A binder for the SiaC family regulatory phosphoprotein domain-containing protein from Salinivirgaceae faces a chemically mixed site, where strands and an adjoining helix present hydrophobic side chains among charged groups and exposed backbone. It must cover the former while leaving the latter with hydrogen-bonding partners. All structures and shifts in binding described here come from computation, and none has been confirmed by measurement.

The target sequence is: MIFNEGDHHKPSIKFDKETGTLSVTGSSYPENAEKVYYPVLDWLSEFDFGQTPKMILHISLKYYNTATSKKLFEIIKKYNQAWKNGQKTEIRWEYMSDDEDMFESGRYYSELVEVPFHFIEIPD

The starting nanobody is: QVQLVESGGGLVQAGGSLRLSCAASGFTIDDYVAYWYRQAPGKEREWVAAILPYGDITRYADSVKGRFTISRDNAKNTVYLQMNSLKPEDTAVYYCNVQKLGKYPGSDKYWGQGTQVTVSA

Structure prediction before any mutation:
Amino acid sequence: MIFNEGDHHKPSIKFDKETGTLSVTGSSYPENAEKVYYPVLDWLSEFDFGQTPKMILHISLKYYNTATSKKLFEIIKKYNQAWKNGQKTEIRWEYMSDDEDMFESGRYYSELVEVPFHFIEIPD
Amino acid sequence: QVQLVESGGGLVQAGGSLRLSCAASGFTIDDYVAYWYRQAPGKEREWVAAILPYGDITRYADSVKGRFTISRDNAKNTVYLQMNSLKPEDTAVYYCNVQKLGKYPGSDKYWGQGTQVTVSA
Repeated sequence: MIFNEGDHHKPSIKFDKETGTLSVTGSSYPENAEKVYYPVLDWLSEFDFGQTPKMILHISLKYYNTATSKKLFEIIKKYNQAWKNGQKTEIRWEYMSDDEDMFESGRYYSELVEVPFHFIEIPD
Repeated sequence: QVQLVESGGGLVQAGGSLRLSCAASGFTIDDYVAYWYRQAPGKEREWVAAILPYGDITRYADSVKGRFTISRDNAKNTVYLQMNSLKPEDTAVYYCNVQKLGKYPGSDKYWGQGTQVTVSA
């Protein structure tokens, strides 16, 4: 399932049913974050987090703006609520090893939630 | 007691292929991100590829995209690097590295001792 293909200003947003992974990849500073993120947020509102052994949110962004930050937190909160309801969910935060700002951004979210929040360092 | 062992290196002509293996013992790799690195003589070690625990996501350095494939078999506790269309500039010692998933990067890191790959012109 593809919610957005991505471009210079908008992330790729895709769900892989085989692995149960929702991926947000690239860079995100759209003029209208609501239009970019509403389809996936609407889909998540009816989503059955119990359909596979684990439902994974994978964030791999080089850059994102404040409007995106709010939308990411909305998505993260849905995964956190599912975890608190006894569903098996996990968040993966991917960052480049030399990007301290992106690492700290993920740390900020990780301290606000109970869902397992794992950091994945990509050397480059 | 805890060990990663690379194998499958050797001498090959340009355009050839090799498959490297990295076998873990003393622990299971199921919850680990696996990486391949390489180091050529007189150069800094560079990252080559990464694969996440379920094999669902892979990442590659630009210099190897389309030629190298990382994979894993958790039942065999082993990570692989298939190297195709090899070039002389791929000559290096190749290292396997694994890092456990967790809230804090840098915990439970293990390195292999390396395997030599030599690509002749």

Numbering runs sequentially along each chain, without an antibody scheme. Initially, the binder's framework residues Tyr37 and Trp47 rest against target Pro123, CDR2 lies across the strands, and CDR3 pairs with the backbone of target Phe119. Each candidate is made from, and compared with, the best design so far.

Modeling suggests that, upon changing tyrosine 54 to isoleucine in CDR2 and lysine 103 to arginine in CDR3, the binder gains affinity. Tyr54 hydrogen-bonds to target Lys54 and touches target Ile56 and Arg92, whereas Ile54 leans on target Thr19. Lys103 only grazes the target, but Arg103 hydrogen-bonds to the backbone of target Ser110 and Val115, and through its own backbone to Arg107. A guanidinium group suits exposed carbonyls, although neither change can be credited alone. Both are carried forward.

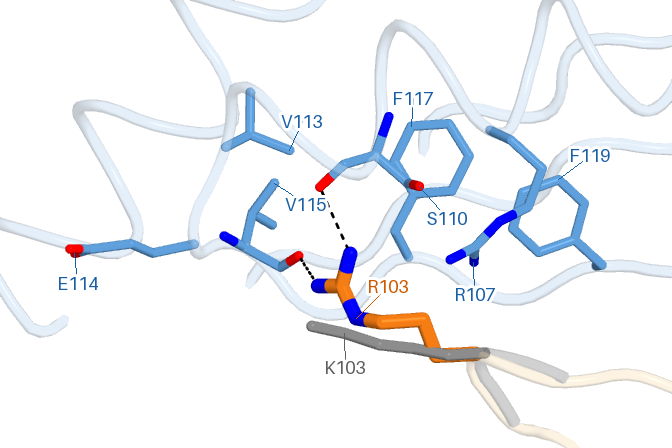
Lysine 103 to arginine near target Arg107, Ser110 and Val115, with the old side chain gray, the new one orange and target residues blue. Dashes in these pictures mark polar contacts in a single prediction; only those that persist from model to model count as bonds in the text.

Should glycine 102 be changed to serine in CDR3, recognition of the target is predicted to improve. Both residues make the same backbone hydrogen bond with target Phe119, so the gain may come from a less flexible loop. Serine is kept.

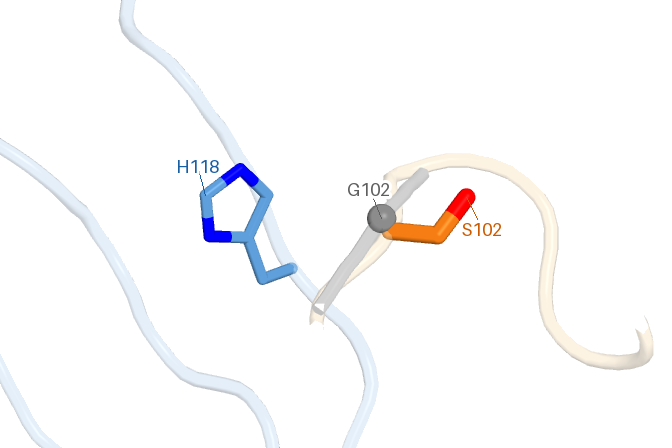
Glycine 102 to serine beside target His118.

Change serine 102 to valine, and the computed result is a decline in binding. The backbone bond to target Phe119 disappears, and new polar contacts from binder Asp56 to target Thr21 and Arg92 do not compensate. A branched side chain may hinder the close approach of the backbones, and Ser102 stays.

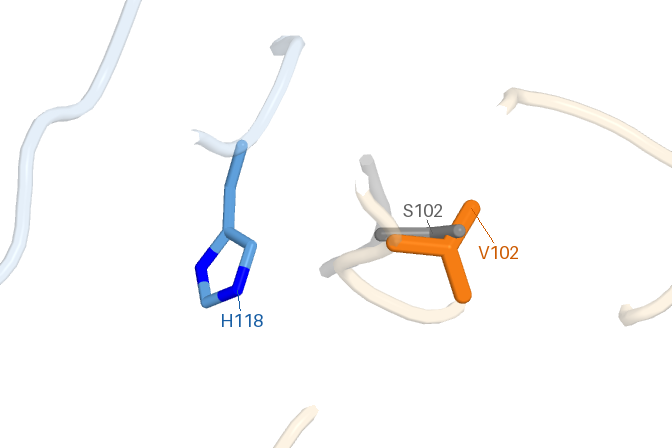
Serine 102 to valine beside target His118.

Upon changing leucine 52 to tyrosine in CDR2, the modeled binder gains affinity. Leucine touches only target Ile120, while tyrosine also lies against His58 and hydrogen-bonds to His58 and Glu94. The larger ring plausibly covers more of the strand surface, and this candidate becomes the best design so far.

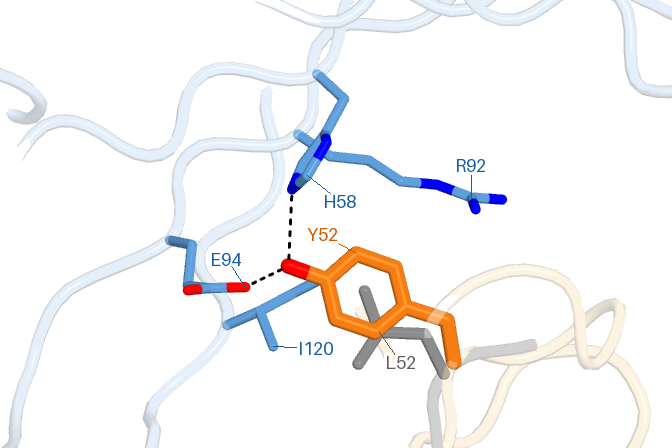
Leucine 52 to tyrosine among target His58, Arg92, Glu94 and Ile120.

Should serine 102 be returned to glycine, predicted recognition deteriorates sharply. The backbone bond to target Phe119 survives, and binder Arg103 and Tyr104 even regain contacts with target Arg107. The contacts do not explain the loss, though it fits the inference that glycine leaves the loop too mobile. Serine is retained.

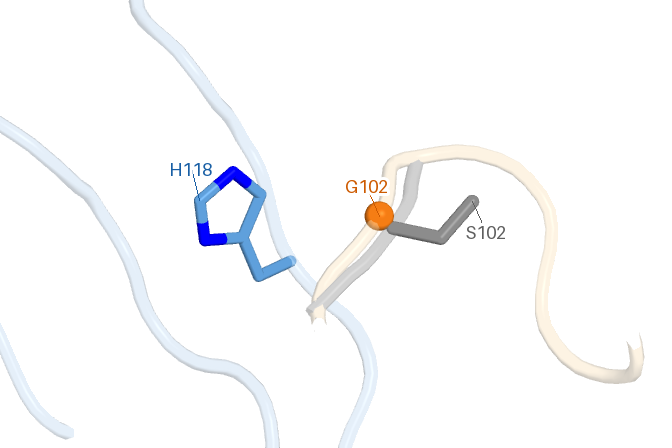
Serine 102 to glycine beside target His118.

Change arginine 103 to isoleucine, and the prediction is a large decline in binding. Isoleucine cannot donate arginine's hydrogen bonds to the backbone of target Ser110 and Val115, and merely brushes Phe117, His118 and Phe119. This position appears to need a long hydrogen-bond donor, so arginine remains.

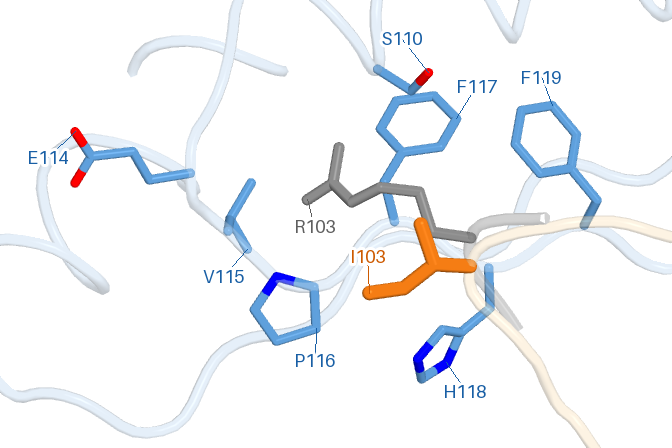
Arginine 103 to isoleucine near target Ser110, Val115 and Phe117.

Modeling suggests that, upon changing leucine 101 to lysine in CDR3, the binder loses much affinity. Leucine covers target His118 and Ile120; lysine instead hydrogen-bonds to Tyr95, touches Phe103 and Phe119, and takes over the backbone pairing from binder Ser102. Binder Arg103 loses target Val115, and binder Pro105 loses target Phe103. The loop seems to shift out of register, and the candidate is discarded.

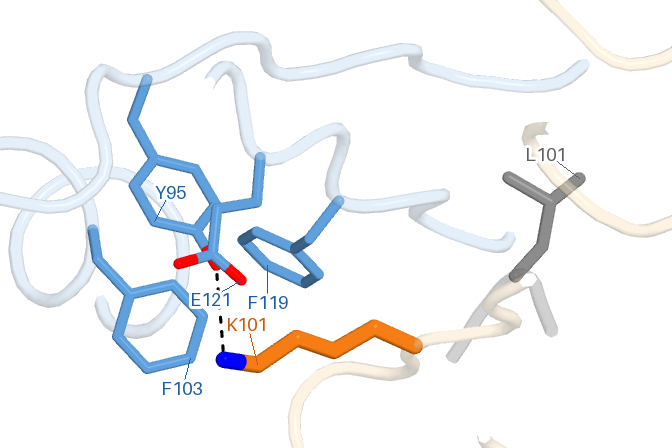
Leucine 101 to lysine near target Tyr95, Phe103 and Phe119, with the old binder laid onto the new pose.

Should tyrosine 52 be changed to phenylalanine, recognition is expected to continue essentially unaltered. The hydrogen bonds to target His58 and Glu94 vanish, but the ring rests on both residues and on Ile120. The aromatic surface therefore seems to matter more than the hydroxyl. With nothing gained, Tyr52 stays.

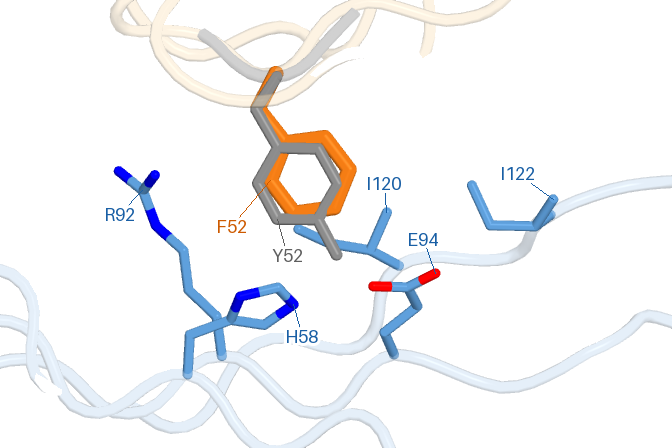
Tyrosine 52 to phenylalanine among target His58, Glu94 and Ile120.

Change arginine 59 to serine in CDR2 and proline 105 to isoleucine in CDR3, and computed binding declines steeply. Arg59 forms a salt bridge with target Glu94 and lies on Ile122, while Pro105 sits against target Phe103 and Phe119. The candidate cannot be placed reliably on the target, and the loss cannot be divided between its changes. Neither is kept.

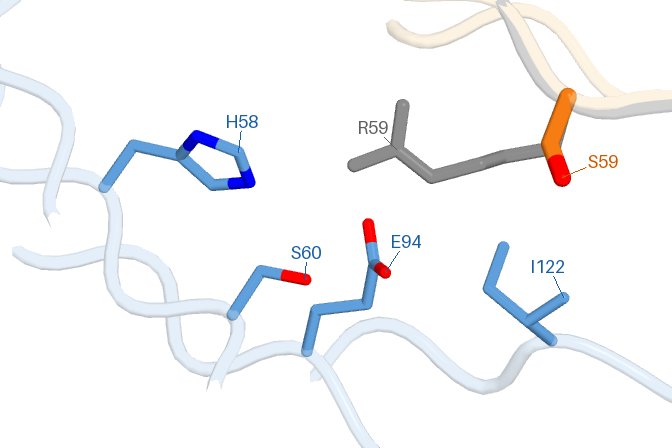
Arginine 59 to serine near target Glu94 and Ile122, with the variant laid onto the earlier design's pose.

Upon changing arginine 59 to glutamine alone, the binder is predicted to lose much of its affinity. Again no dependable pose emerges. Glutamine is polar but shorter and neutral, which suggests that the charge pairing with target Glu94 helps anchor the interface. Arginine stays.

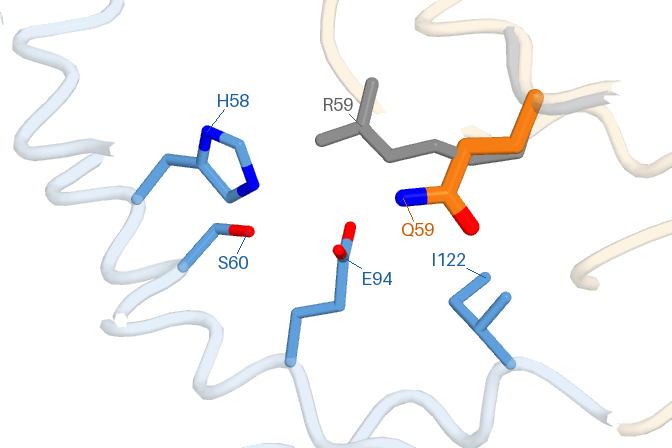
Arginine 59 to glutamine near target Glu94 and Ile122, with the variant laid onto the earlier design's pose.

Should proline 105 be changed to leucine, modeled recognition deteriorates. Leucine still meets target Phe103 but no longer Phe119. Proline's compact ring may fit these aromatic residues better while also stiffening the loop, and it is retained.

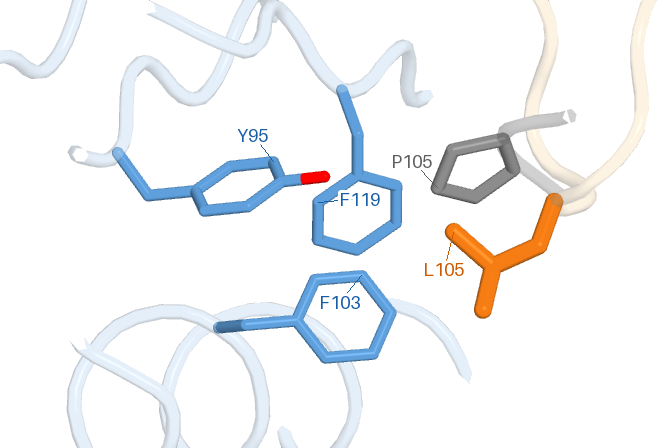
Proline 105 to leucine near target Tyr95, Phe103 and Phe119.

Change proline 105 to valine, and the prediction is a decline in binding. Valine too keeps target Phe103 and gives up Phe119, so leucine's bulk alone is unlikely to explain the previous loss. The candidate is set aside.

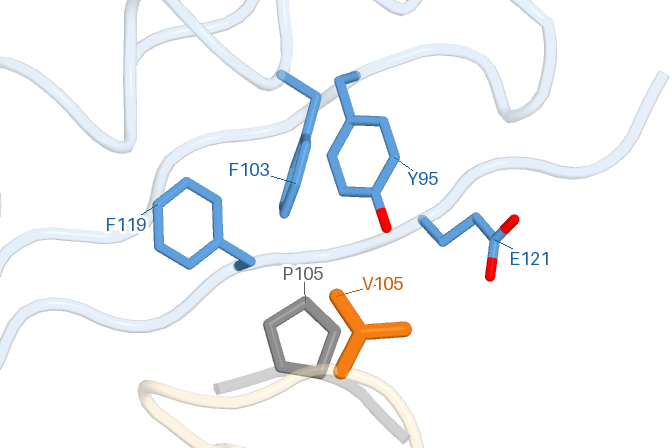
Proline 105 to valine near target Phe103 and Phe119.

Modeling suggests that, upon changing isoleucine 54 to threonine and arginine 103 to phenylalanine, the binder loses considerable affinity. No trustworthy pose is found. Threonine offers target Thr19 less hydrophobic surface, and phenylalanine cannot replace arginine's hydrogen bonds. Either could contribute, and both are dropped.

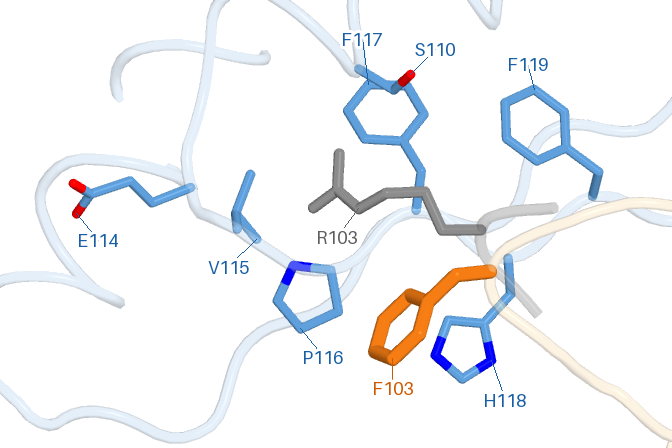
Arginine 103 to phenylalanine near target Ser110, Val115 and Phe117.

Should proline 105 be changed to asparagine, recognition is predicted to deteriorate. Asparagine adds a hydrogen bond to target Tyr95 and still touches Phe103, but loses Phe119, as leucine and valine do. The polar contact apparently cannot make up for proline's shape, so Pro105 remains.

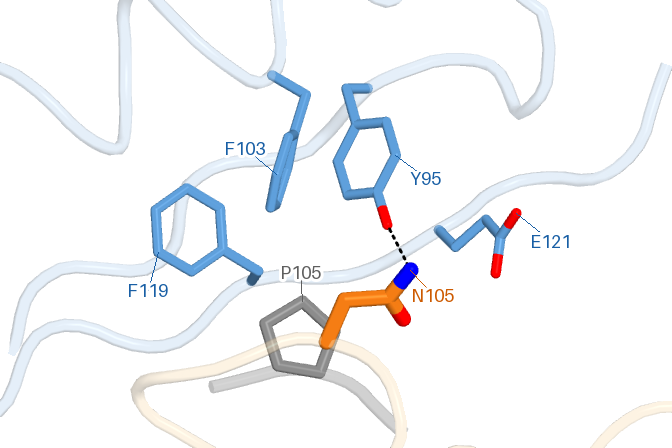
Proline 105 to asparagine near target Tyr95, Phe103 and Phe119.

Change arginine 103 to leucine and proline 105 to alanine, and the computed result is a large decline in binding. The pose becomes too uncertain to assign contacts. Removing both the hydrogen-bond donor and the rigid ring probably unsettles CDR3, though their shares are unknown. Neither change is adopted.

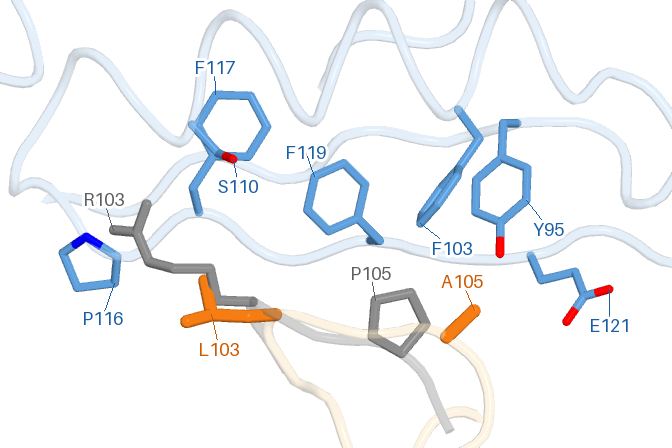
Arginine 103 to leucine and proline 105 to alanine near target Phe103, Ser110 and Phe119.

Upon changing isoleucine 54 to leucine, the modeled binder gains affinity. Both isomers lean on target Thr19, so the contacts leave the gain unexplained; leucine's more distant branch point may simply fit better. The change is kept.

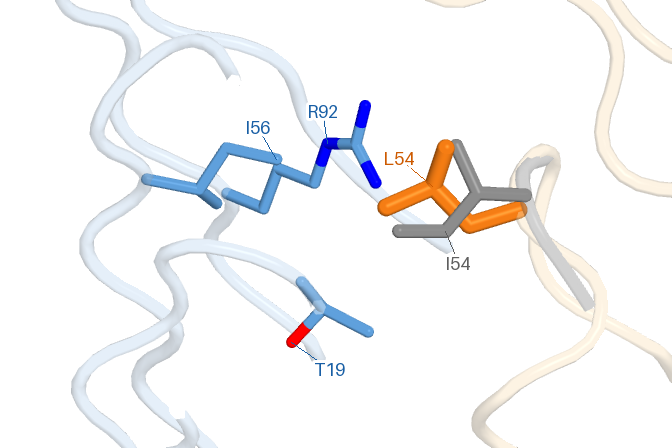
Isoleucine 54 to leucine near target Thr19, Ile56 and Arg92.

This candidate is the best overall. It differs from the start by Tyr52, Leu54, Ser102 and Arg103, has a confidently modeled interface, and is predicted to bind far better.

Its sequence is: QVQLVESGGGLVQAGGSLRLSCAASGFTIDDYVAYWYRQAPGKEREWVAAIYPLGDITRYADSVKGRFTISRDNAKNTVYLQMNSLKPEDTAVYYCNVQKLSRYPGSDKYWGQGTQVTVSA

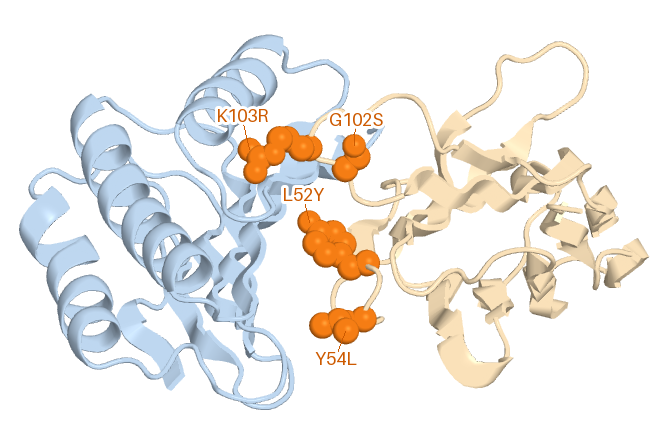
The final complex, with the target pale blue, the binder pale orange and side chains that differ from the start as orange spheres.

Against this target, the predictions favor an aromatic ring at binder position 52 over target His58 and Ile120, leucine at 54 beside target Thr19, and arginine at 59 opposite target Glu94. In CDR3 they favor leucine at 101 over target His118 and Ile120, serine at 102 for backbone pairing with target Phe119, arginine at 103 reaching the backbone of target Ser110, Glu114 and Val115, and proline at 105 against target Phe103 and Phe119. The binder's Tyr35, Tyr37 and Trp47 cover target Pro123, but are never varied. The predictions disfavor a neutral residue at 59, lysine at 101, glycine or valine at 102, a hydrophobic side chain at 103, and every replacement tried for Pro105, even one that adds a hydrogen bond.